Designing a nanobody against limonene-1,2-epoxide hydrolase

The target, limonene-1,2-epoxide hydrolase from Actinomycetota: MSSAPSPAATVDAFIAAICADDLERALTMVSDDVVYDNVPVGAVEGPDGIRQVLGGFLAPATGIDWVVHRQVAEGGTVMNERTDRFEMGGTWHELPVMGVFEVADGRITLWRDYFDMAPLQALLGGG

The starting nanobody, numbered sequentially rather than by an antibody scheme: QVQLQESGGGLVQAGGSLRLSCAASGNISSINGVGWYRQAPGKEREFVAAIMAFDLTAYADSVKGRFTISRDNAKNTVYLQMNSLKPEDTAVYYCASDRRKYWGQGTQVTVSS

The two are predicted to dock like this:
Amino acid sequence: MSSAPSPAATVDAFIAAICADDLERALTMVSDDVVYDNVPVGAVEGPDGIRQVLGGFLAPATGIDWVVHRQVAEGGTVMNERTDRFEMGGTWHELPVMGVFEVADGRITLWRDYFDMAPLQALLGGG
Amino acid sequence: QVQLQESGGGLVQAGGSLRLSCAASGNISSINGVGWYRQAPGKEREFVAAIMAFDLTAYADSVKGRFTISRDNAKNTVYLQMNSLKPEDTAVYYCASDRRKYWGQGTQVTVSS
């Protein structure tokens, strides 16, 4: 039936690549028309959109450790609750995130993250 | 392929202000994640501030409330407005892009007491 990874395995590999600071490997696991939707701030399309937005978020980080607490999958839909941890300036910061992914043919077609903007702003030190 | 040029450093008395500029050129994909770092004599290079996606900004605790990072996308330039400067801010300031793949040569900031 399927020699392709399950949708859950695809999302697991995607997150692992990001935690390994290997964004280009992560981008091999998304479709050309992927939607990356950071709900509080907006959505971009395509692997280049992910590169620009996610790469920008992670640019000051010297460590990445996204911890998945729960994950469920049904069909091509994967949802997880995680803590996105990153090290910046010698200190680890944490952002609680709920993620929704759609996966088709071993590639992510939608990545939508829900998170609270106020804690993110406080973590980054911006006003 | 990416070239970064800092400017705006100099000598200033404590309590004063300076504005640093980081002009980016070449094959740059985005100025998101362009950041400022500094290195004082005998110390390791440390993070100062970064401009991120969606105009989010990040600051080291030591500069929060005193420094402001901003950008002009049309000029591919990132700015660091430094107010209420202290002698402890004395350092060479560097800008970096593409997750610290590309670095400028640095600009000296000296804050006298």

All structures and binding outcomes here are computed predictions, not measurements.

Problem: In round 1, is S29N/N32P/L56Y predicted to sacrifice binding strength relative to the starting design, our first template?

Solution: Yes, a great deal, and the variant cannot be placed reliably on the target. In the binder's CDR1, Ser29 and Asn32 only graze the target near Gln52, whereas Leu56 in CDR2 nestles against target Phe57, Met117 and Leu124. Tyrosine may be too bulky for that hydrophobic patch, or proline may distort CDR1. The template stays.

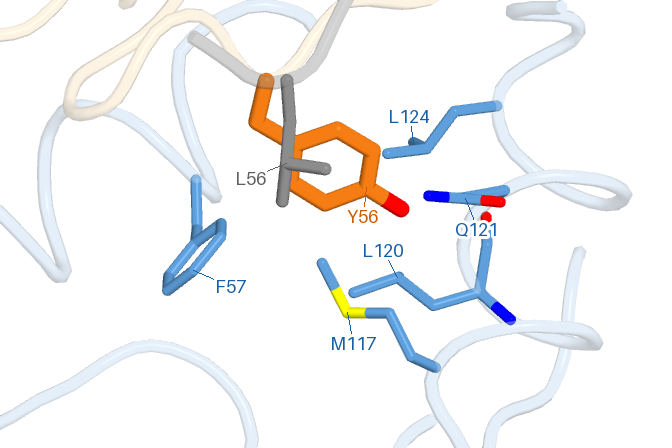
L56Y overlaid on the template's pose near target Phe57, Met117 and Leu124, with the old side chain gray, the new one orange and target residues blue. These views use one predicted model apiece and draw its polar contacts as dashes; the text counts only contacts that most of the models share.

Problem: What is S29P/F54L/L56I expected to do to the binder's affinity in round 2?

Solution: Lower it sharply, leaving no dependable pose. Besides changing CDR1, this variant removes the CDR2 ring of Phe54 from target Val41 and Val53, and moves the branch point of binder residue 56 closer to the backbone. Both replacements are still hydrophobic, so shape may matter as well as greasiness, though no substitution is tested alone.

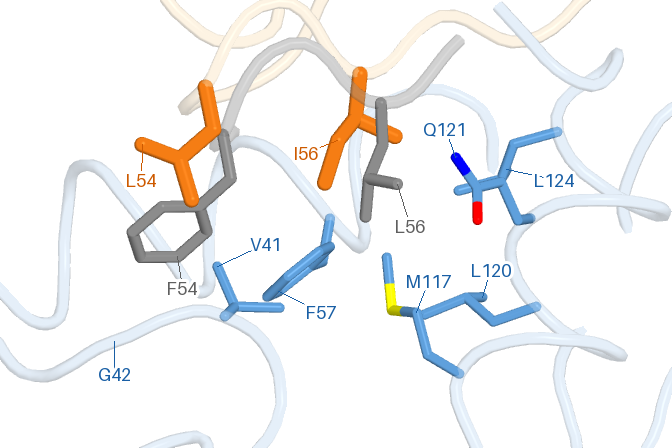
L56I and F54L beside target Val41, Phe57, Met117 and Leu124.

Problem: For round 3, can you tell whether S29P/R100L improves or worsens predicted binding?

Solution: It improves it greatly, and both substitutions enter the template. Binder Pro29 makes a backbone hydrogen bond to target Gln52, which serine only brushed. In CDR3, Leu100 rests against target Thr62, giving up arginine's hydrogen bond to the Ala61 backbone.

Elsewhere, binder Asn32 gains a hydrogen bond to the target's Gln52 backbone and Met52 reaches target Pro60, while binder Phe47 moves from Pro60 to Gly89 and Ser30 and Ala53 lose contacts. The gain may reflect this broader resettling.

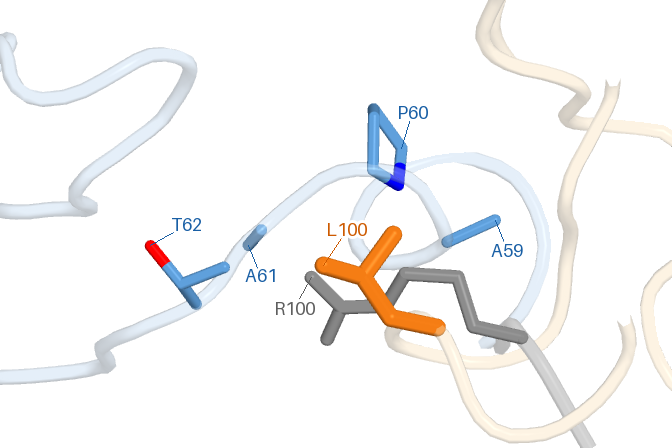
R100L beside target Ala59, Pro60, Ala61 and Thr62.

Problem: Round 4 brings G33S/D98W/R99A: keep or toss, going by predicted binding?

Solution: Toss; it is far worse, with no credible pose. The template's Arg99, in CDR3, forms a salt bridge with target Asp21 and lies against Leu58. Alanine offers neither the charge nor the reach. Binder Gly33 in CDR1 and Asp98 in CDR3 both skim target Ala59, so enlarging them might also crowd that helix.

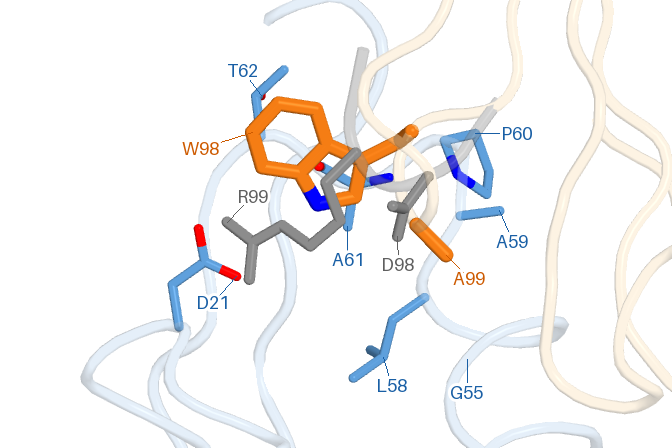
R99A and D98W overlaid on the template's pose near target Asp21, Leu58 and Ala59.

Problem: In round 5, is G33R/A58G/R99I modelled as a stronger binder than the template?

Solution: No, much weaker, and its placement is uncertain. Isoleucine at binder position 99 cannot pair with target Asp21. Glycine removes the methyl group that CDR2's Ala58 sets against target Met88 and Leu124, and arginine adds a long, charged chain where binder Gly33 had none. Any of these could be responsible.

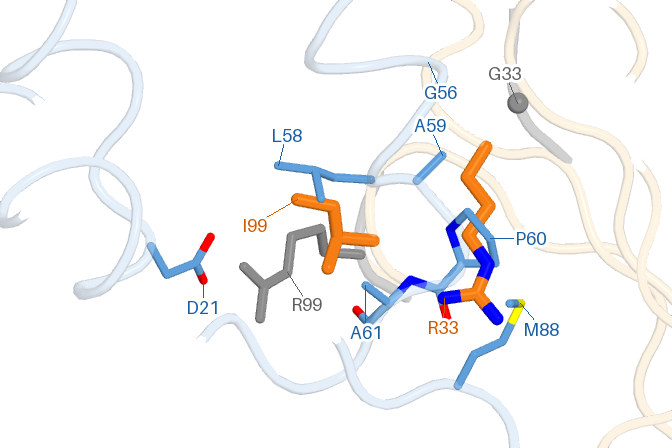
R99I and G33R overlaid on the template's pose near target Asp21, Gly56 and Ala59.

Problem: Can you tell, please, whether predicted binding gets worse or better with S30F/G33H/D98E in round 6?

Solution: Much worse, with no convincing pose, even though binder Arg99 is retained. CDR1's Ser30 has no steady target contact to lose, and glutamate preserves the charge of Asp98. Suspicion falls on binder Gly33, whose closeness to target Gly56 and Ala59 may leave no room for a ring, but the other substitutions are not cleared.

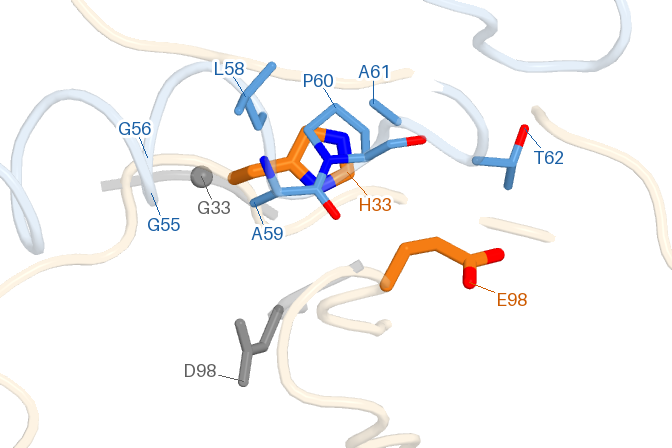
G33H and D98E overlaid on the template's pose near target Gly56, Ala59 and Pro60.

Problem: Does P29S/R99K, in round 7, sacrifice predicted binding strength?

Solution: Yes, strength drops, so the template stands. Binder Ser29 loses proline's backbone hydrogen bond to target Gln52, and binder Ala53 loses one to Gly56. Yet Lys99 keeps the salt bridge with target Asp21 and the backbone bond with Ala59, and adds contact with Ala61 and Ile64. Preserving the charge pair evidently does not guarantee an equally good design.

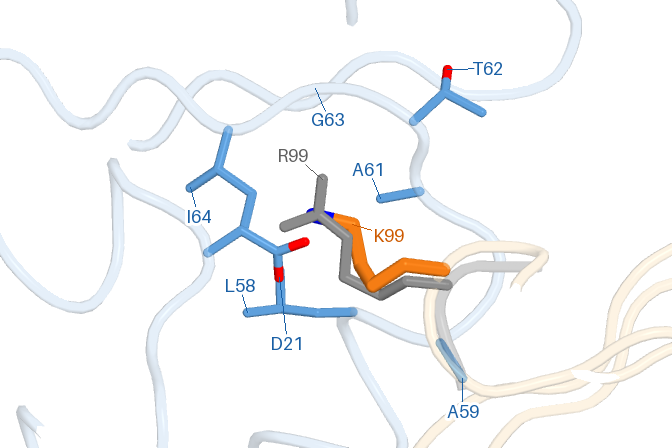
R99K beside target Asp21, Leu58, Ala61 and Ile64.

Problem: What does G33L/R99H do to modelled affinity in round 8?

Solution: It lowers it severely, and no trustworthy pose emerges. Histidine is shorter than arginine and mostly uncharged at neutral pH, making it a poor partner for target Asp21. Leucine again puts bulk where binder Gly33 approaches the target helix. The two possible costs cannot be separated.

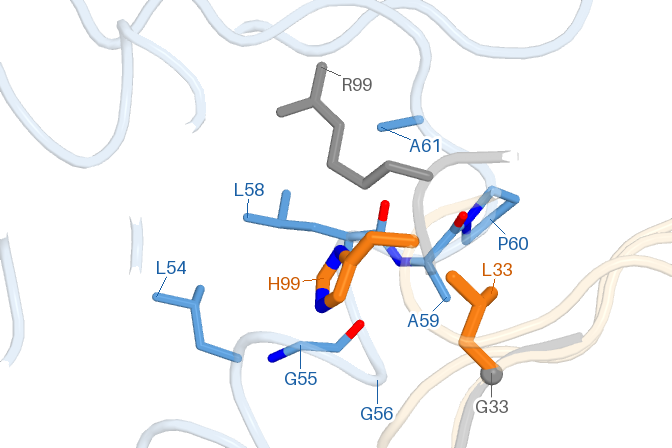
R99H and G33L overlaid on the template's pose near target Gly56, Leu58 and Ala59.

Problem: Can you tell whether round 9's P29S/F54Y is predicted to improve or worsen binding?

Solution: It improves it, and this variant becomes the template. Binder Tyr54 keeps phenylalanine's contacts with target Val41 and Val53 and also reaches Phe57, covering more hydrophobic surface. Binder Ser29 leans on target Gln52 without proline's backbone hydrogen bond, so that bond appears dispensable. Since P29S also featured in round 7, the contrast probably comes from its partners, R99K there and F54Y here.

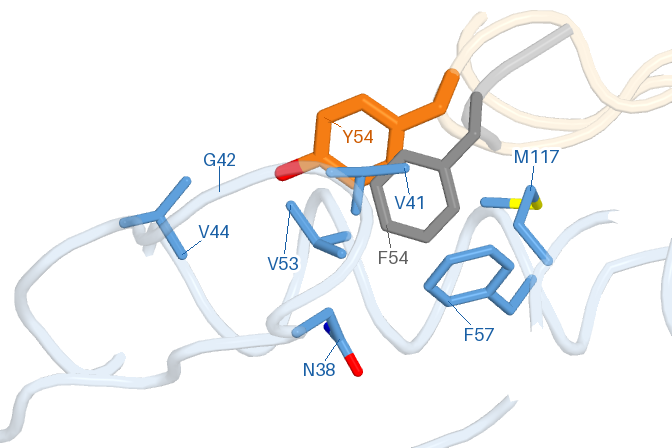
F54Y beside target Val41, Val53 and Phe57.

Problem: Round 10 offers A53S/Y54M/L100H: keep or toss, on expected binding?

Solution: Keep; binding is predicted to improve, and all three substitutions join the template. In CDR2, Ser53 retains alanine's contacts with target Val53, Gly56 and Phe57. It trades a backbone bond with Gly56 for hydrogen bonds to the backbone of Gln52, Val53 and Phe57, a role that suits a small hydroxyl group.

Flexible binder Met54 leaves target Val53, keeps Val41 and Phe57, and extends to Asn38 and Met117. Binder His100 lies against target Pro60, where leucine met Thr62. The credit belongs to the set.

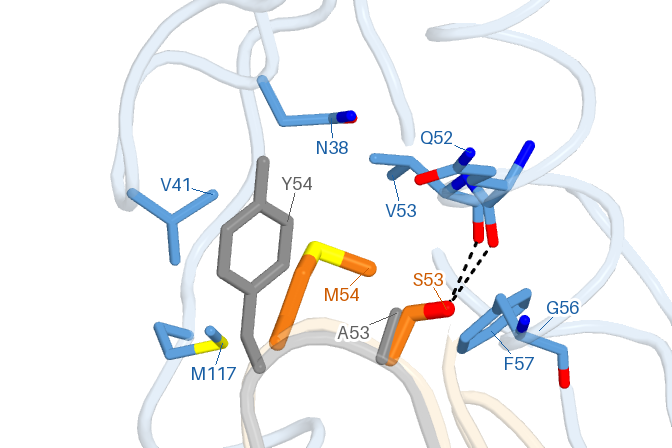
Y54M and A53S among target Asn38, Val41, Gln52, Val53, Phe57 and Met117.

Problem: Is round 11's N32S/G33Y/H100E variant expected to bind more strongly than the template?

Solution: No, far more weakly, and it finds no reliable pose. Serine may be too short to replace binder Asn32's hydrogen bond to the target's Gln52 backbone, and glutamate puts a charge where binder His100 met nonpolar Pro60. Tyrosine is another large replacement for binder Gly33, which strengthens the suspicion of crowding there.

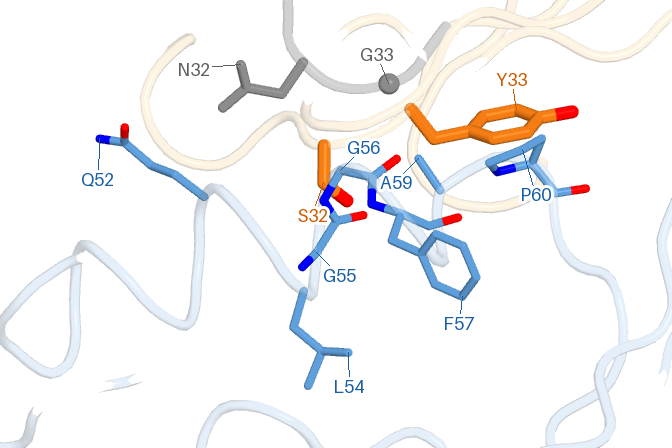
G33Y and N32S overlaid on the template's pose near target Gln52, Gly56 and Ala59.

Problem: Can you tell, please, whether L56G/Y59R makes computed binding worse or better in round 12?

Solution: Much worse. The template's Leu56 fits among target Phe57, Met117, Leu120, Gln121 and Leu124, while glycine retains only a glancing touch on Gln121. In the same loop, Arg59 loses the backbone hydrogen bond that Tyr59 made with target Leu124, and Met54 slips off target Met117. Despite small gains elsewhere, emptying the hydrophobic patch is a likely cost.

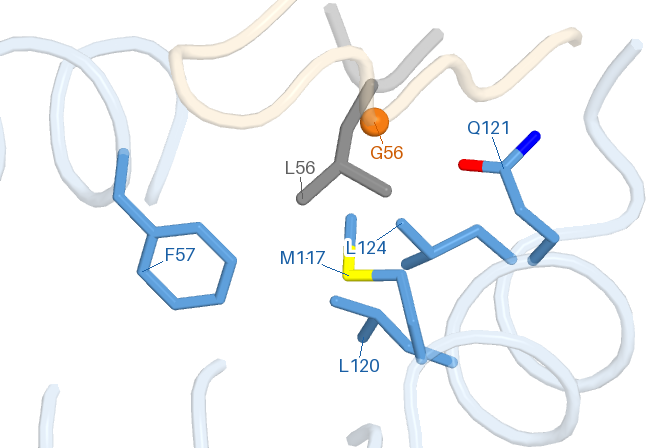
L56G beside target Phe57, Met117, Leu120, Gln121 and Leu124.

Problem: In round 13, is L56A/Y59R/R99K predicted to sacrifice binding strength?

Solution: Yes, heavily. Binder Ala56 scarcely reaches target Phe57 and Leu124, so a methyl group seems a poor substitute for leucine. Binder Arg59 bonds to the target backbone at Gly125 instead of Leu124, while binder Met54, Thr57 and Lys64 lose contacts along the same target helix. Lys99 preserves the salt bridge with target Asp21 but lacks arginine's contact with Leu58 and Ile64.

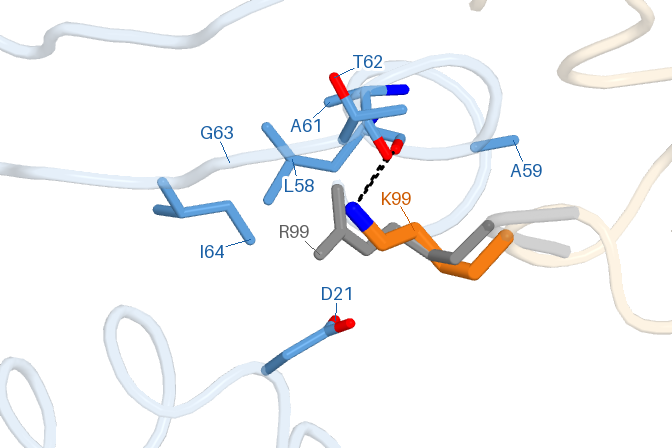
R99K near target Asp21, Leu58, Ala59 and Ile64.

Problem: What is S53A/H100R expected to do to affinity in round 14?

Solution: Lower it greatly, with no well-defined pose. Alanine removes the hydroxyl that binder Ser53 offers to the target backbone, and arginine replaces the ring of binder His100 beside target Pro60. Both incoming residues were present in the starting design, so the contacts do not fully explain the collapse; their effect may depend on neighbors such as binder Met54.

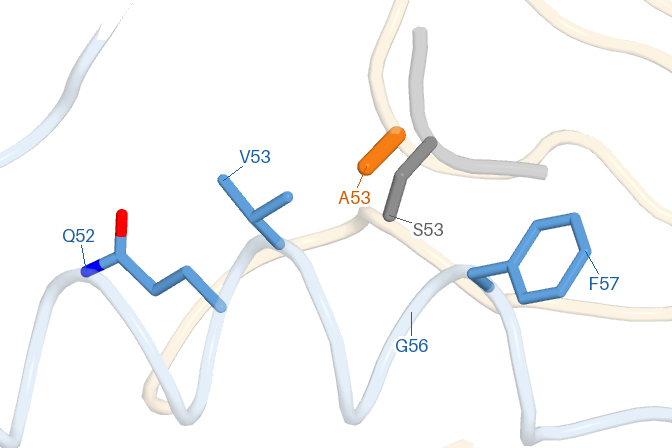
S53A beside target Gln52, Val53, Gly56 and Phe57.

Problem: For round 15, can you tell whether N32S/S53L/R99Y improves or worsens modelled binding?

Solution: It worsens it considerably, and the binder shifts on the target. Binder Ser32 and Leu53 lose their predecessors' hydrogen bonds to the target backbone, with the leucine meeting Val41 instead, perhaps too large for serine's niche. Binder Tyr99 offers target Asp21 a hydrogen bond in place of a salt bridge. Binder Met54 and Leu56 both leave target Phe57, and binder Lys101 ends up near the like charge of target Arg51.

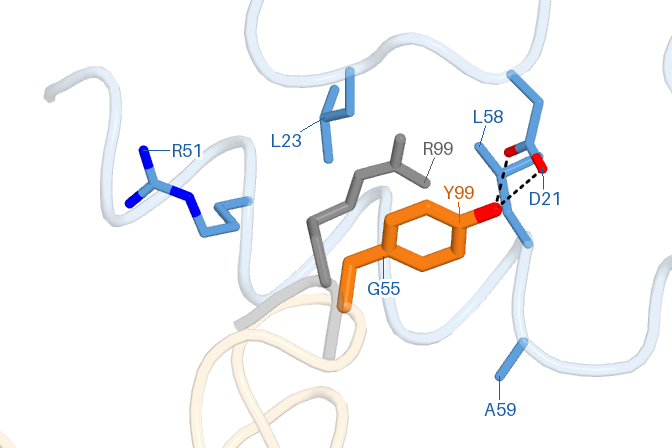
R99Y near target Asp21, Leu23, Gly55 and Leu58, with the template overlaid on the variant's pose.

Problem: Round 16 tries S29P/S53A/M54L: keep or toss, by predicted binding?

Solution: Toss; it is far worse. Binder Pro29 makes no lasting contact this time. Binder Ala53 still sits against the target helix and regains the backbone bond with Gly56, but loses serine's hydrogen bonds. Binder Leu54 holds target Val41 and Met117 but misses Asn38 and Phe57, suggesting that methionine's unbranched chain fits better.

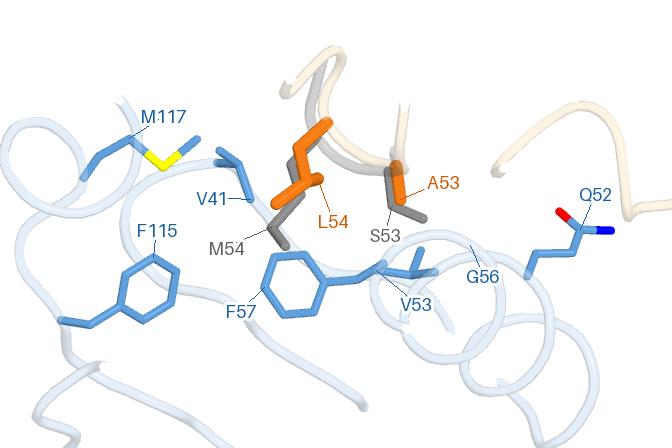
S53A and M54L among target Val41, Val53, Gly56, Phe57 and Met117.

The best design overall comes from round 10. It differs from the start by A53S/F54M/R100H and is predicted to bind far better, with a confidently modelled interface.

Its sequence: QVQLQESGGGLVQAGGSLRLSCAASGNISSINGVGWYRQAPGKEREFVAAIMSMDLTAYADSVKGRFTISRDNAKNTVYLQMNSLKPEDTAVYYCASDRHKYWGQGTQVTVSS

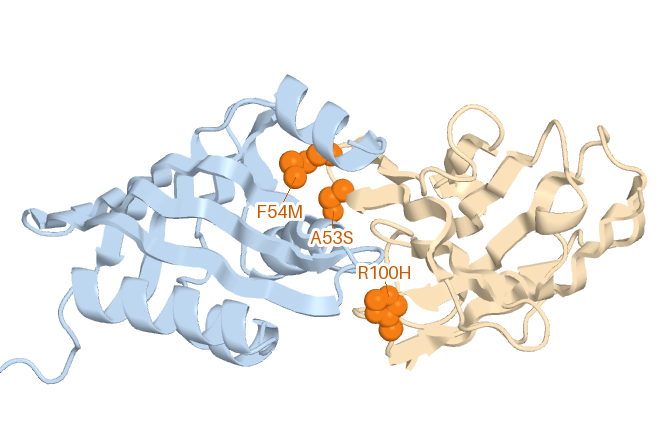
The whole final complex, with the target pale blue, the binder pale orange and the side chains that differ from the start as orange spheres.

For this target, the predictions favor a CDR2 that covers the hydrophobic surface around target Phe57, Met117 and Leu124, using binder Met52, flexible Met54 and Leu56, with Ala58 against target Met88. They favor small, polar Ser53 and Asn32 on the binder for hydrogen bonds to the target helix backbone, and binder Thr57 and Tyr59 for main-chain bonds at target Gln121 and Leu124. In CDR3, they favor long, positive Arg99 opposite target Asp21, and His100 against Pro60.

The predictions disfavor giving binder Gly33 a side chain, shrinking or reshaping Leu56, removing the hydroxyl of Ser53, and replacing Arg99, even with lysine. Because every variant combined substitutions, these preferences are inferences from recurring patterns.